An aspartate, set in a loop among arginines and small hydrophobic residues, was the most distinctive feature of this site on a phage head closure protein from Hyphomicrobiaceae. The binder was a nanobody, numbered here sequentially along its chain. All structures and binding changes were computed, and none was measured in the lab.

Target: MSSVKRPPPIGAMRDRFVLEAPTRTADGSGGVYETWIAIAEVWGALIASSGSERFVNGRIEGRITHEVWIRTRADVAPSTRLRLGTRLLHIRAVLIGDQVRHRMRLLCEERDL

Starting nanobody: QVQLVESGGGSAQPGGSLRLSCAVSGSLGSRFSLGWFRQAPGKQRELVARIASRNGDINYADSVKGRFTISRDNGWNTVYLQSNSLKPEDSAVYYCNVIEISDYTNGFSFYWGQGTQVTVSS

Predicted complex (target, then binder):
Amino acid sequence: MSSVKRPPPIGAMRDRFVLEAPTRTADGSGGVYETWIAIAEVWGALIASSGSERFVNGRIEGRITHEVWIRTRADVAPSTRLRLGTRLLHIRAVLIGDQVRHRMRLLCEERDL
Amino acid sequence: QVQLVESGGGSAQPGGSLRLSCAVSGSLGSRFSLGWFRQAPGKQRELVARIASRNGDINYADSVKGRFTISRDNGWNTVYLQSNSLKPEDSAVYYCNVIEISDYTNGFSFYWGQGTQVTVSS
Repeated sequence: MSSVKRPPPIGAMRDRFVLEAPTRTADGSGGVYETWIAIAEVWGALIASSGSERFVNGRIEGRITHEVWIRTRADVAPSTRLRLGTRLLHIRAVLIGDQVRHRMRLLCEERDL
Repeated sequence: QVQLVESGGGSAQPGGSLRLSCAVSGSLGSRFSLGWFRQAPGKQRELVARIASRNGDINYADSVKGRFTISRDNGWNTVYLQSNSLKPEDSAVYYCNVIEISDYTNGFSFYWGQGTQVTVSS
């Protein structure tokens, strides 16, 4: 039995996520507020994490709840999130996945509004 | 720092076409996208199309797939939107857009043109 970790096959990438990026908007009185703008729709595989604790940017800010595998793209960063229906998956780390199959691995924390 | 100048907006009949252009100048890093958003009265600004700089990924809103085509020149100085089979629902202010991602902070910066009106008569 093989123990090699591999990205999910493309057919297993059946969840349609909306990639959202935060933008800062002036409120007209010198303040700002943050909104989220949809910038792409991406197919991916959502995998529940084993619940291990993870550092993002050198601090324990939360727990990784899920991994998401997507096709490799340049516009995904830890400041972005994936939305799946009403679920919000904040990207905490962007990992190099499988360069041969052009997949990348995202470590996510699911947050409720 | 980044300047965006749109052209090509105007009026069209249903089923007609318009070609939008946007001249992009200023300093951009290595991680950015060029694209178009639109906003109709009483609605939120929504993605129409964008092209990412590194791998050339193109994203379209479902409502325009098969009808609109985004393209750019080799130098990333101009982005175009060929808008075919226009419908009254496509009437909106169209904004040229740059999204830049800092390699140092992973922060997103959004740059917007002043917008150009597209009106498709009913």

In the starting model, the nanobody's CDRs met the target loop around that aspartate, Asp75. Framework and CDR3 side chains covered the target's Ile37 and Ile39 on a nearby strand.

## Positions 99 and 108

Under phenylalanine in place of Ile99 and asparagine in place of Phe108, predicted affinity fell steeply. These CDR3 residues had rested on the target's Ile39 and on its Ala21 and Thr80, respectively. The variant had no reliable pose, and either added bulk or added polarity could have been responsible.

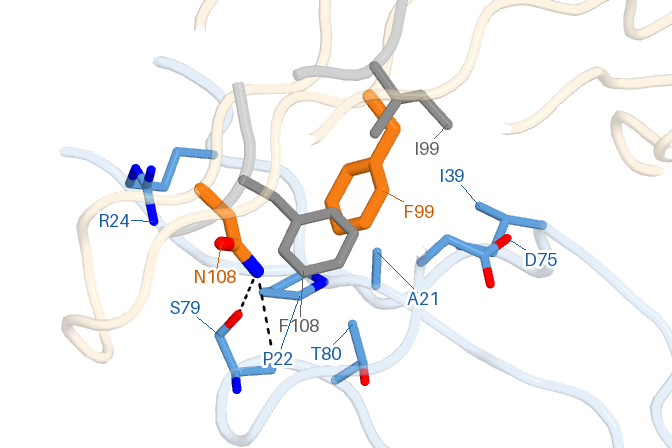
Phe99 and Asn108 near target Ala21, Ile39 and Thr80, with old side chains gray, new ones orange and target residues blue. These views use one predicted model apiece and draw its polar contacts as dashes; the text goes by what most predictions agree on, which may be fewer bonds.

## Position 108

Threonine in place of Phe108 was a large predicted loss for binding, and left the placement uncertain. A short, polar side chain probably could not cover the target's Ala21 and Thr80 as the ring had.

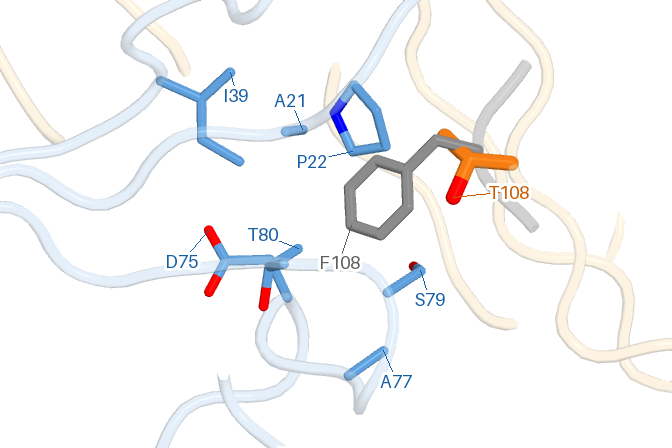
Thr108, superimposed on the earlier pose, near target Ala21 and Thr80.

## Position 106

With isoleucine in place of Asn106, the design was expected to come out far behind the best design so far. The CDR3 asparagine had touched the target's Ala77 and Pro78, and its backbone hydrogen-bonded to Ser79. No dependable pose emerged, perhaps because a branched side chain disfavored that backbone shape.

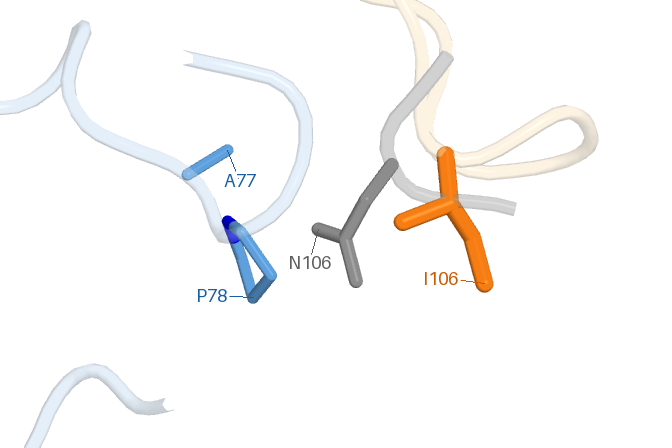
Ile106 beside target Ala77 and Pro78.

## Position 59

Under glutamine in place of Asn59, modelled affinity dropped sharply and the pose became doubtful. This CDR2 residue had lain against the target's Ala40. The amide was retained, so the extra length may have been the difficulty.

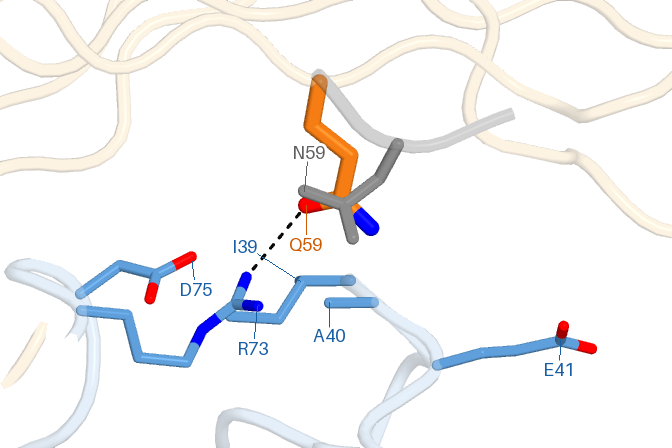
Gln59 near target Ala40, Glu41 and Arg73.

## Position 110

Proline in place of Phe110 was a heavy computed loss, with no convincing complex. The CDR3 ring had spanned the target's Ala21, Thr23, Ile37 and Ile39. Proline probably left this largely nonpolar patch uncovered, and may also have distorted the binder's backbone.

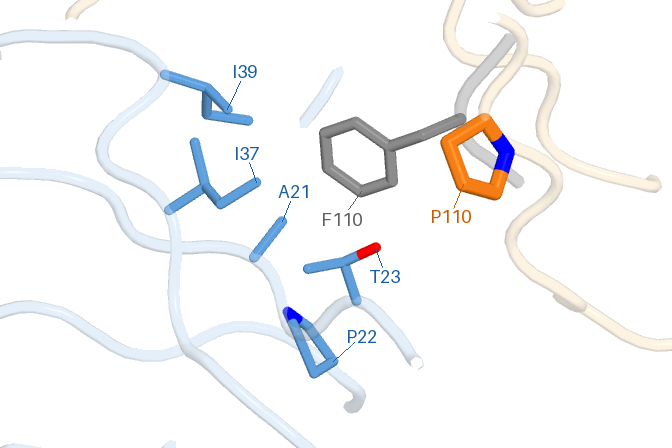
Pro110, overlaid on the earlier pose, near target Ala21, Thr23, Ile37 and Ile39.

## Positions 59 and 99

A design with aspartate in place of both Asn59 and Ile99 was predicted to trail far behind, and could not be placed reliably. Charges replaced residues that had touched the target's Ala40 and Ile39. Burying carboxylates is generally costly, although neither substitution was tried alone.

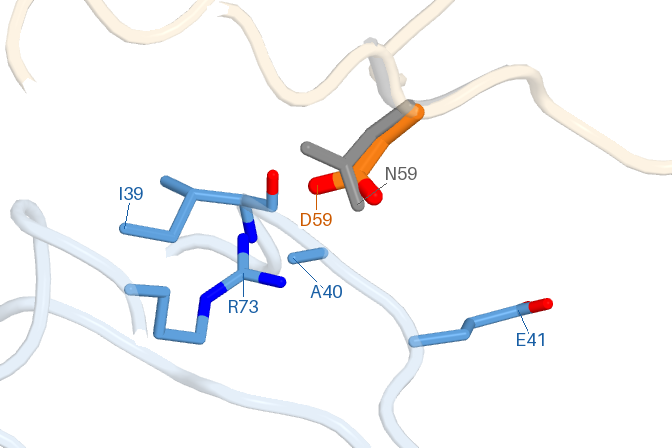
Asp59, superimposed on the earlier pose, near target Ala40 and Glu41.

## Positions 31 and 57

Under leucine in place of Arg31 and glycine in place of Asp57, predicted affinity moved downward. Arg31 in CDR1 had hydrogen-bonded to the target backbone at Ala74 and Val76, while Asp57 in CDR2 only grazed Arg73. The new pose was uncertain. Leucine's side chain cannot form such bonds, but the glycine may have mattered too.

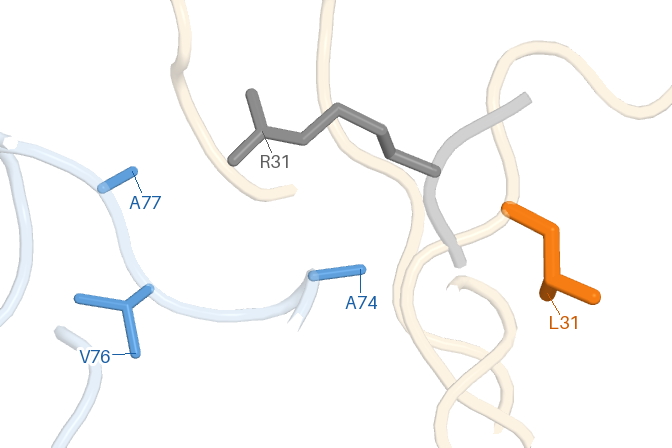
Leu31, overlaid on the earlier pose, near target Ala74 and Val76.

## Positions 54 and 108

Aspartate in place of Arg54, with leucine in place of Phe108, was a large predicted gain, and both were carried forward. Arg54 in CDR2 had touched the target's Ala74. Asp54 lay against Arg73 as well and hydrogen-bonded to the Ala74 backbone, whereas Leu108 only brushed the old phenylalanine site.

Elsewhere, the binder's Ser33 gained a hydrogen bond to target Asp75, and Asn59 gained one to the Glu41 backbone. The binder's Arg50 lost its salt bridge with Asp75 but escaped the like charge of Arg73, and Arg31 lost its bond to Ala74. Less positive charge near Arg73 may have helped, though neither substitution could be credited alone.

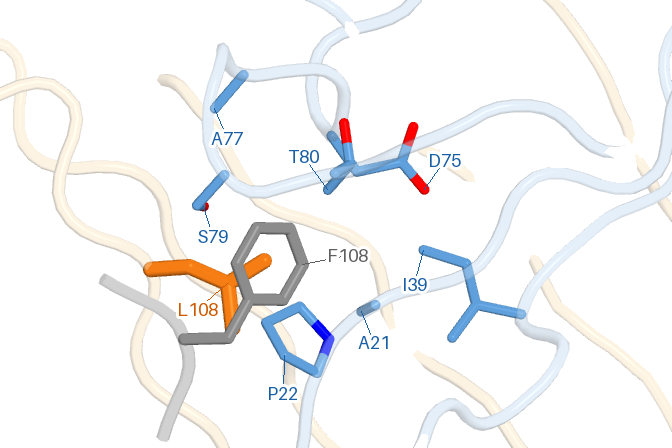
Leu108 near target Ala21, Ser79 and Thr80.

## Positions 54 and 56

With arginine in place of Asp54 and glutamine in place of Gly56, the design was expected to fall well short of the best design so far. Asp54 had engaged the target's Arg73 and Ala74, while Gly56 had no lasting contact. The poorly defined complex could reflect renewed charge repulsion or the loss of a flexible glycine.

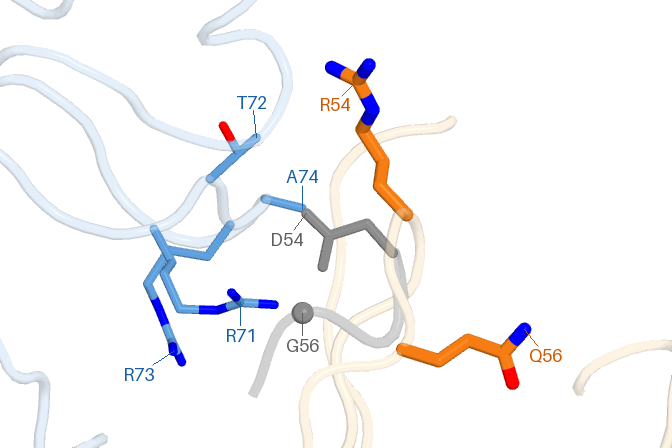
Arg54 and Gln56 near target Arg73 and Ala74.

## Position 31

Under glycine in place of Arg31, computed affinity fell a long way. The hydrogen bond to the target's Val76 backbone disappeared, leaving a glancing touch on Ala74, and new packing of the binder's Leu108 on Thr80 did not compensate. Together with the leucine result, this suggested a need for a long hydrogen-bond donor.

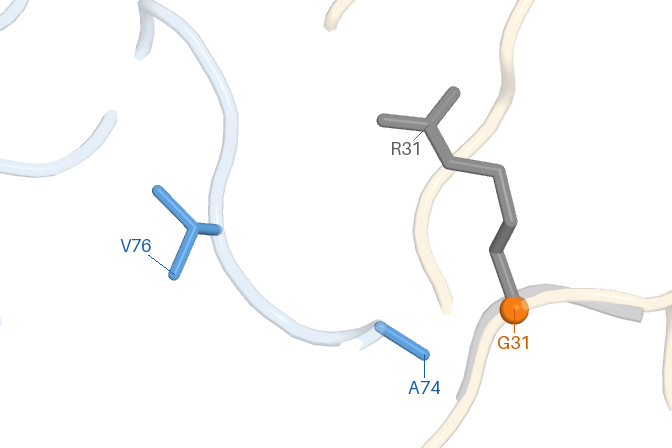
Gly31 near target Ala74 and Val76.

## Position 52

Glutamine in place of Ala52 was a predicted gain and was carried forward. The CDR2 alanine had scarcely reached the target's Arg73. Glutamine lay against it and hydrogen-bonded to both Asp75 and the Ala74 backbone, apparently taking over the latter bond from the binder's Asp54. The binder's Ile99 also gained contact with Asp75. A longer, neutral amide seemed well suited to reaching these polar groups.

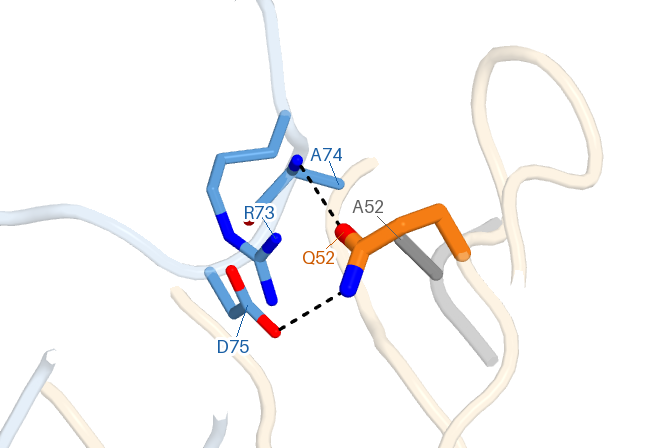
Gln52 beside target Arg73, Ala74 and Asp75.

## Position 33

With methionine in place of Ser33, the design was predicted to lag far behind, and had no trustworthy pose. The CDR1 serine had sat against the target's Asp75 and hydrogen-bonded to it. Methionine removed the hydroxyl and probably crowded the carboxylate.

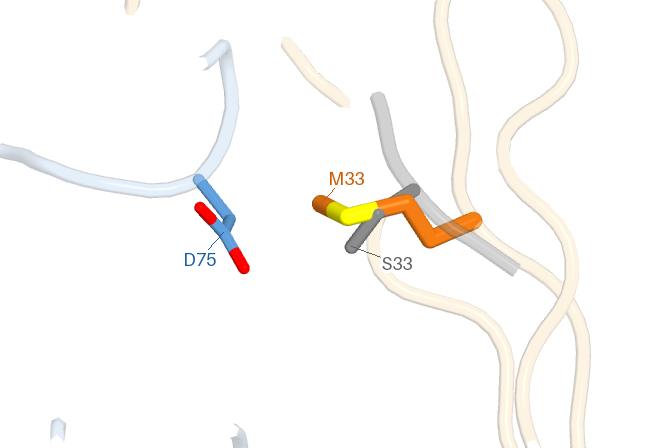
Met33 beside target Asp75.

## Positions 50 and 99

Under aspartate in place of Arg50 and phenylalanine in place of Ile99, modelled affinity plunged and the placement was unclear. Both original residues had touched the target's Ile39, with Arg50 also bonding to its backbone and Ile99 reaching Asp75. Losing that donor, adding negative charge near Asp75 or introducing a bulky ring could each have hurt.

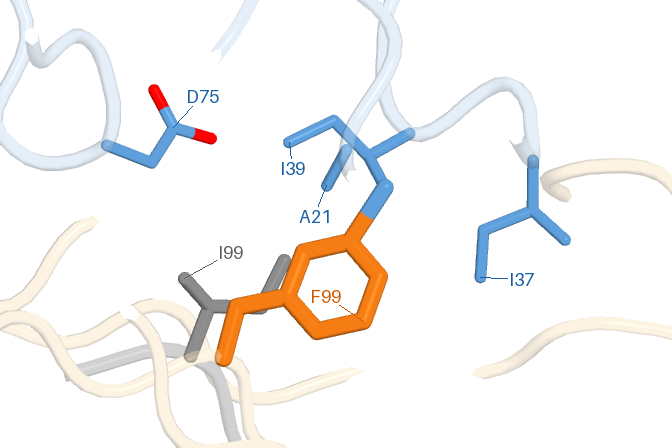
Phe99 near target Ile39 and Asp75.

## Positions 33 and 110

Leucine in place of Ser33, with isoleucine in place of Phe110, was a large predicted loss that left no credible pose. One removed the hydroxyl bonded to the target's Asp75, and the other shrank the side chain covering Ile37 and Ile39. Their effects could not be separated.

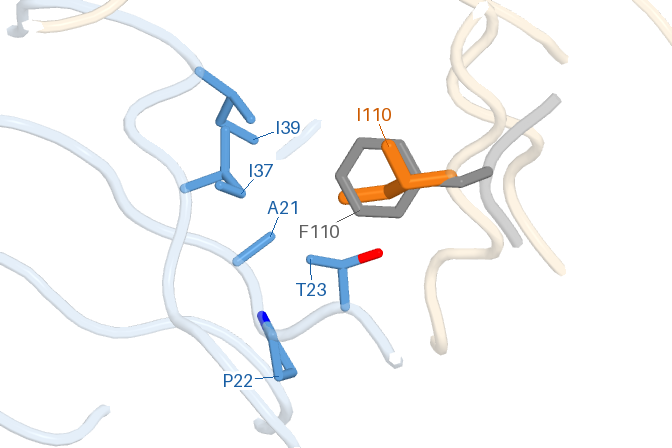
Ile110 near target Ala21, Thr23, Ile37 and Ile39.

## Position 99

With threonine in place of Ile99, the design was expected to finish far behind the best design so far. Isoleucine had fitted against the target's Ile39 and Asp75, and the variant could not be positioned with confidence. Threonine kept the branching, which suggested that nonpolar volume mattered.

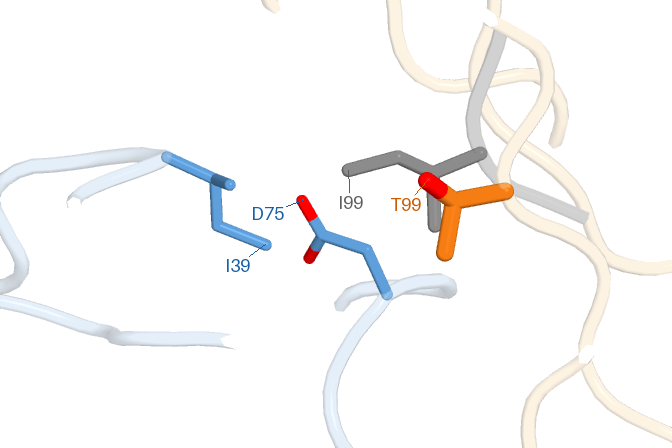
Thr99 near target Ile39 and Asp75.

## Position 54

Under leucine in place of Asp54, predicted affinity hardly moved, and aspartate was retained. Contact shifted from the target's Arg73 and Ala74 to Thr72 and Arg73. With Gln52 present, a negative charge here appeared dispensable.

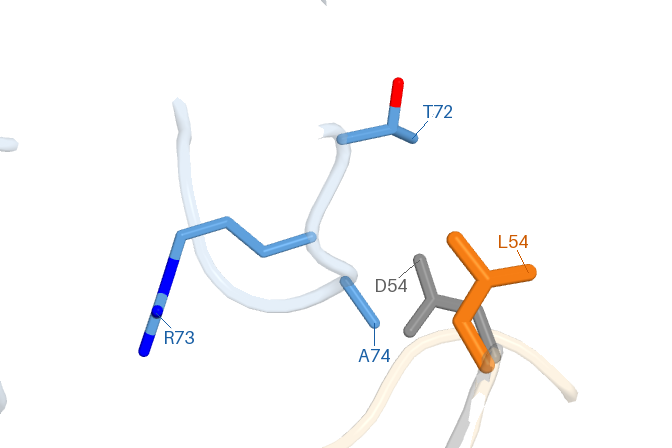
Leu54 beside target Thr72, Arg73 and Ala74.

## Position 32

Tyrosine in place of Phe32 was computed to be binding-neutral and was not kept. Either CDR1 ring merely skimmed the target's Ala74, so the added hydroxyl seemingly had little to engage. The binder's Asp54 lost contact with Arg73 at no evident cost.

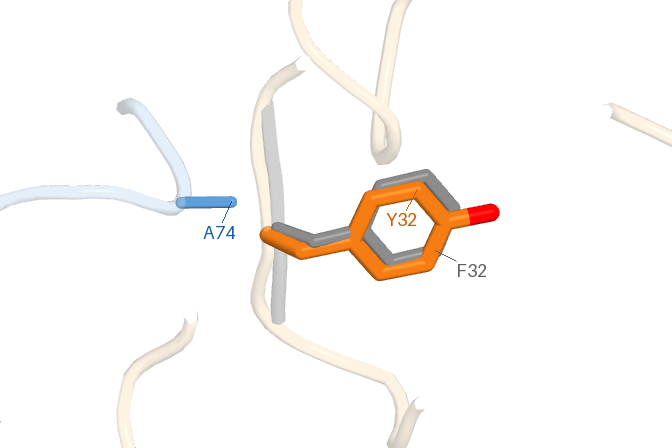
Tyr32 near target Ala74.

## Positions 106 and 108

With phenylalanine in place of Asn106 and aspartate in place of Leu108, the design was predicted to come out far behind, without a settled pose. Asn106 had only lightly touched the target's Ala77 and Pro78, and Leu108 its Ala21, Ser79 and Thr80. Such faint contacts did not explain the size of the loss.

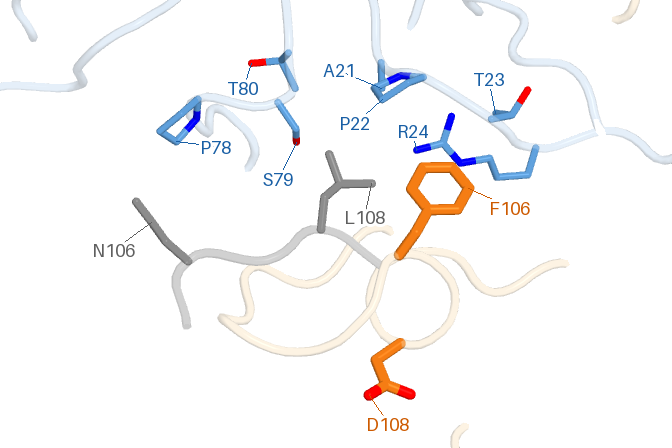
Phe106 and Asp108, superimposed on the earlier pose, near target Ala21, Pro78 and Thr80.

## Position 54 with glutamate

Under glutamate in place of Asp54, predicted affinity stayed about level, and aspartate again remained. The longer side chain traded the target's Arg73 and Ala74 for Thr72, further suggesting that no particular contact here was essential.

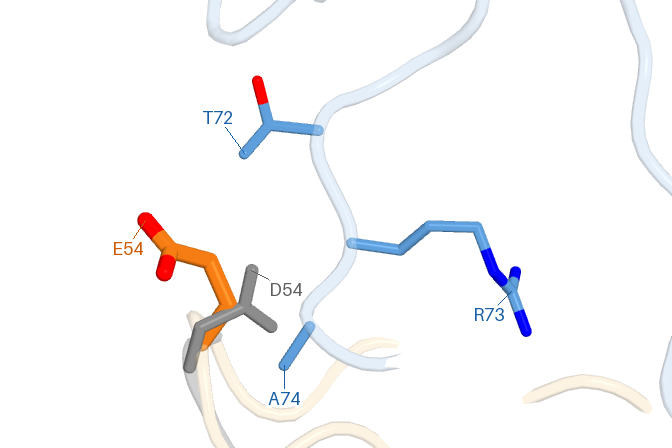
Glu54 near target Thr72, Arg73 and Ala74.

## What this target wants

The best design overall carried glutamine in place of Ala52, aspartate in place of Arg54 and leucine in place of Phe108. Its predicted binding was far better than the starting nanobody's, although its interface was modelled with only moderate confidence.

Final nanobody: QVQLVESGGGSAQPGGSLRLSCAVSGSLGSRFSLGWFRQAPGKQRELVARIQSDNGDINYADSVKGRFTISRDNGWNTVYLQSNSLKPEDSAVYYCNVIEISDYTNGLSFYWGQGTQVTVSS

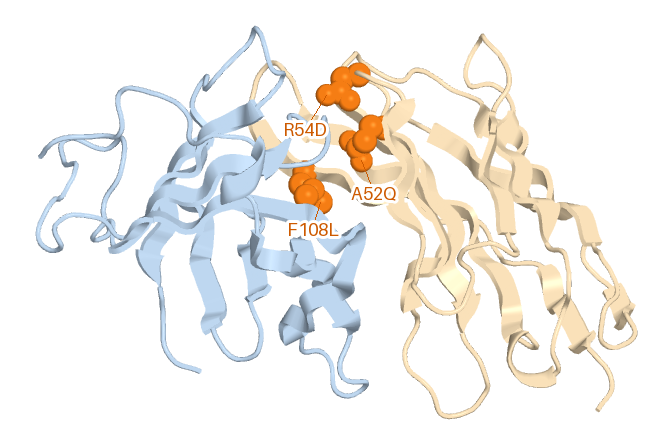
The final complex, with the target pale blue, the binder pale orange and side chains differing from the start as orange spheres.

The predictions favored nonpolar cover for the target's strands, with isoleucine at binder position 99 against Ile39 and phenylalanine at 110 across Ala21, Thr23, Ile37 and Ile39. Framework residues Phe37, Leu47 and Trp112 completed that cover, while the binder's Asp57 and Asp62 formed salt bridges with target Arg71 and Arg16.

At the target loop containing Ala74 and Asp75, the predictions favored hydrogen-bonding side chains of suitable length: a small serine at binder position 33, glutamine at 52 and arginine at 31. They also supported keeping Arg50 and Asn59, which bonded to the target's strand backbone, and Asn106 in CDR3. Position 54 accepted aspartate, glutamate or leucine, and position 32 either aromatic ring tried.

The predictions argued against bulky nonpolar residues at 33, polar residues at 99 or 108 and smaller side chains at 110. Less certainly, they also disfavored arginine at 54, next to the target's Arg73.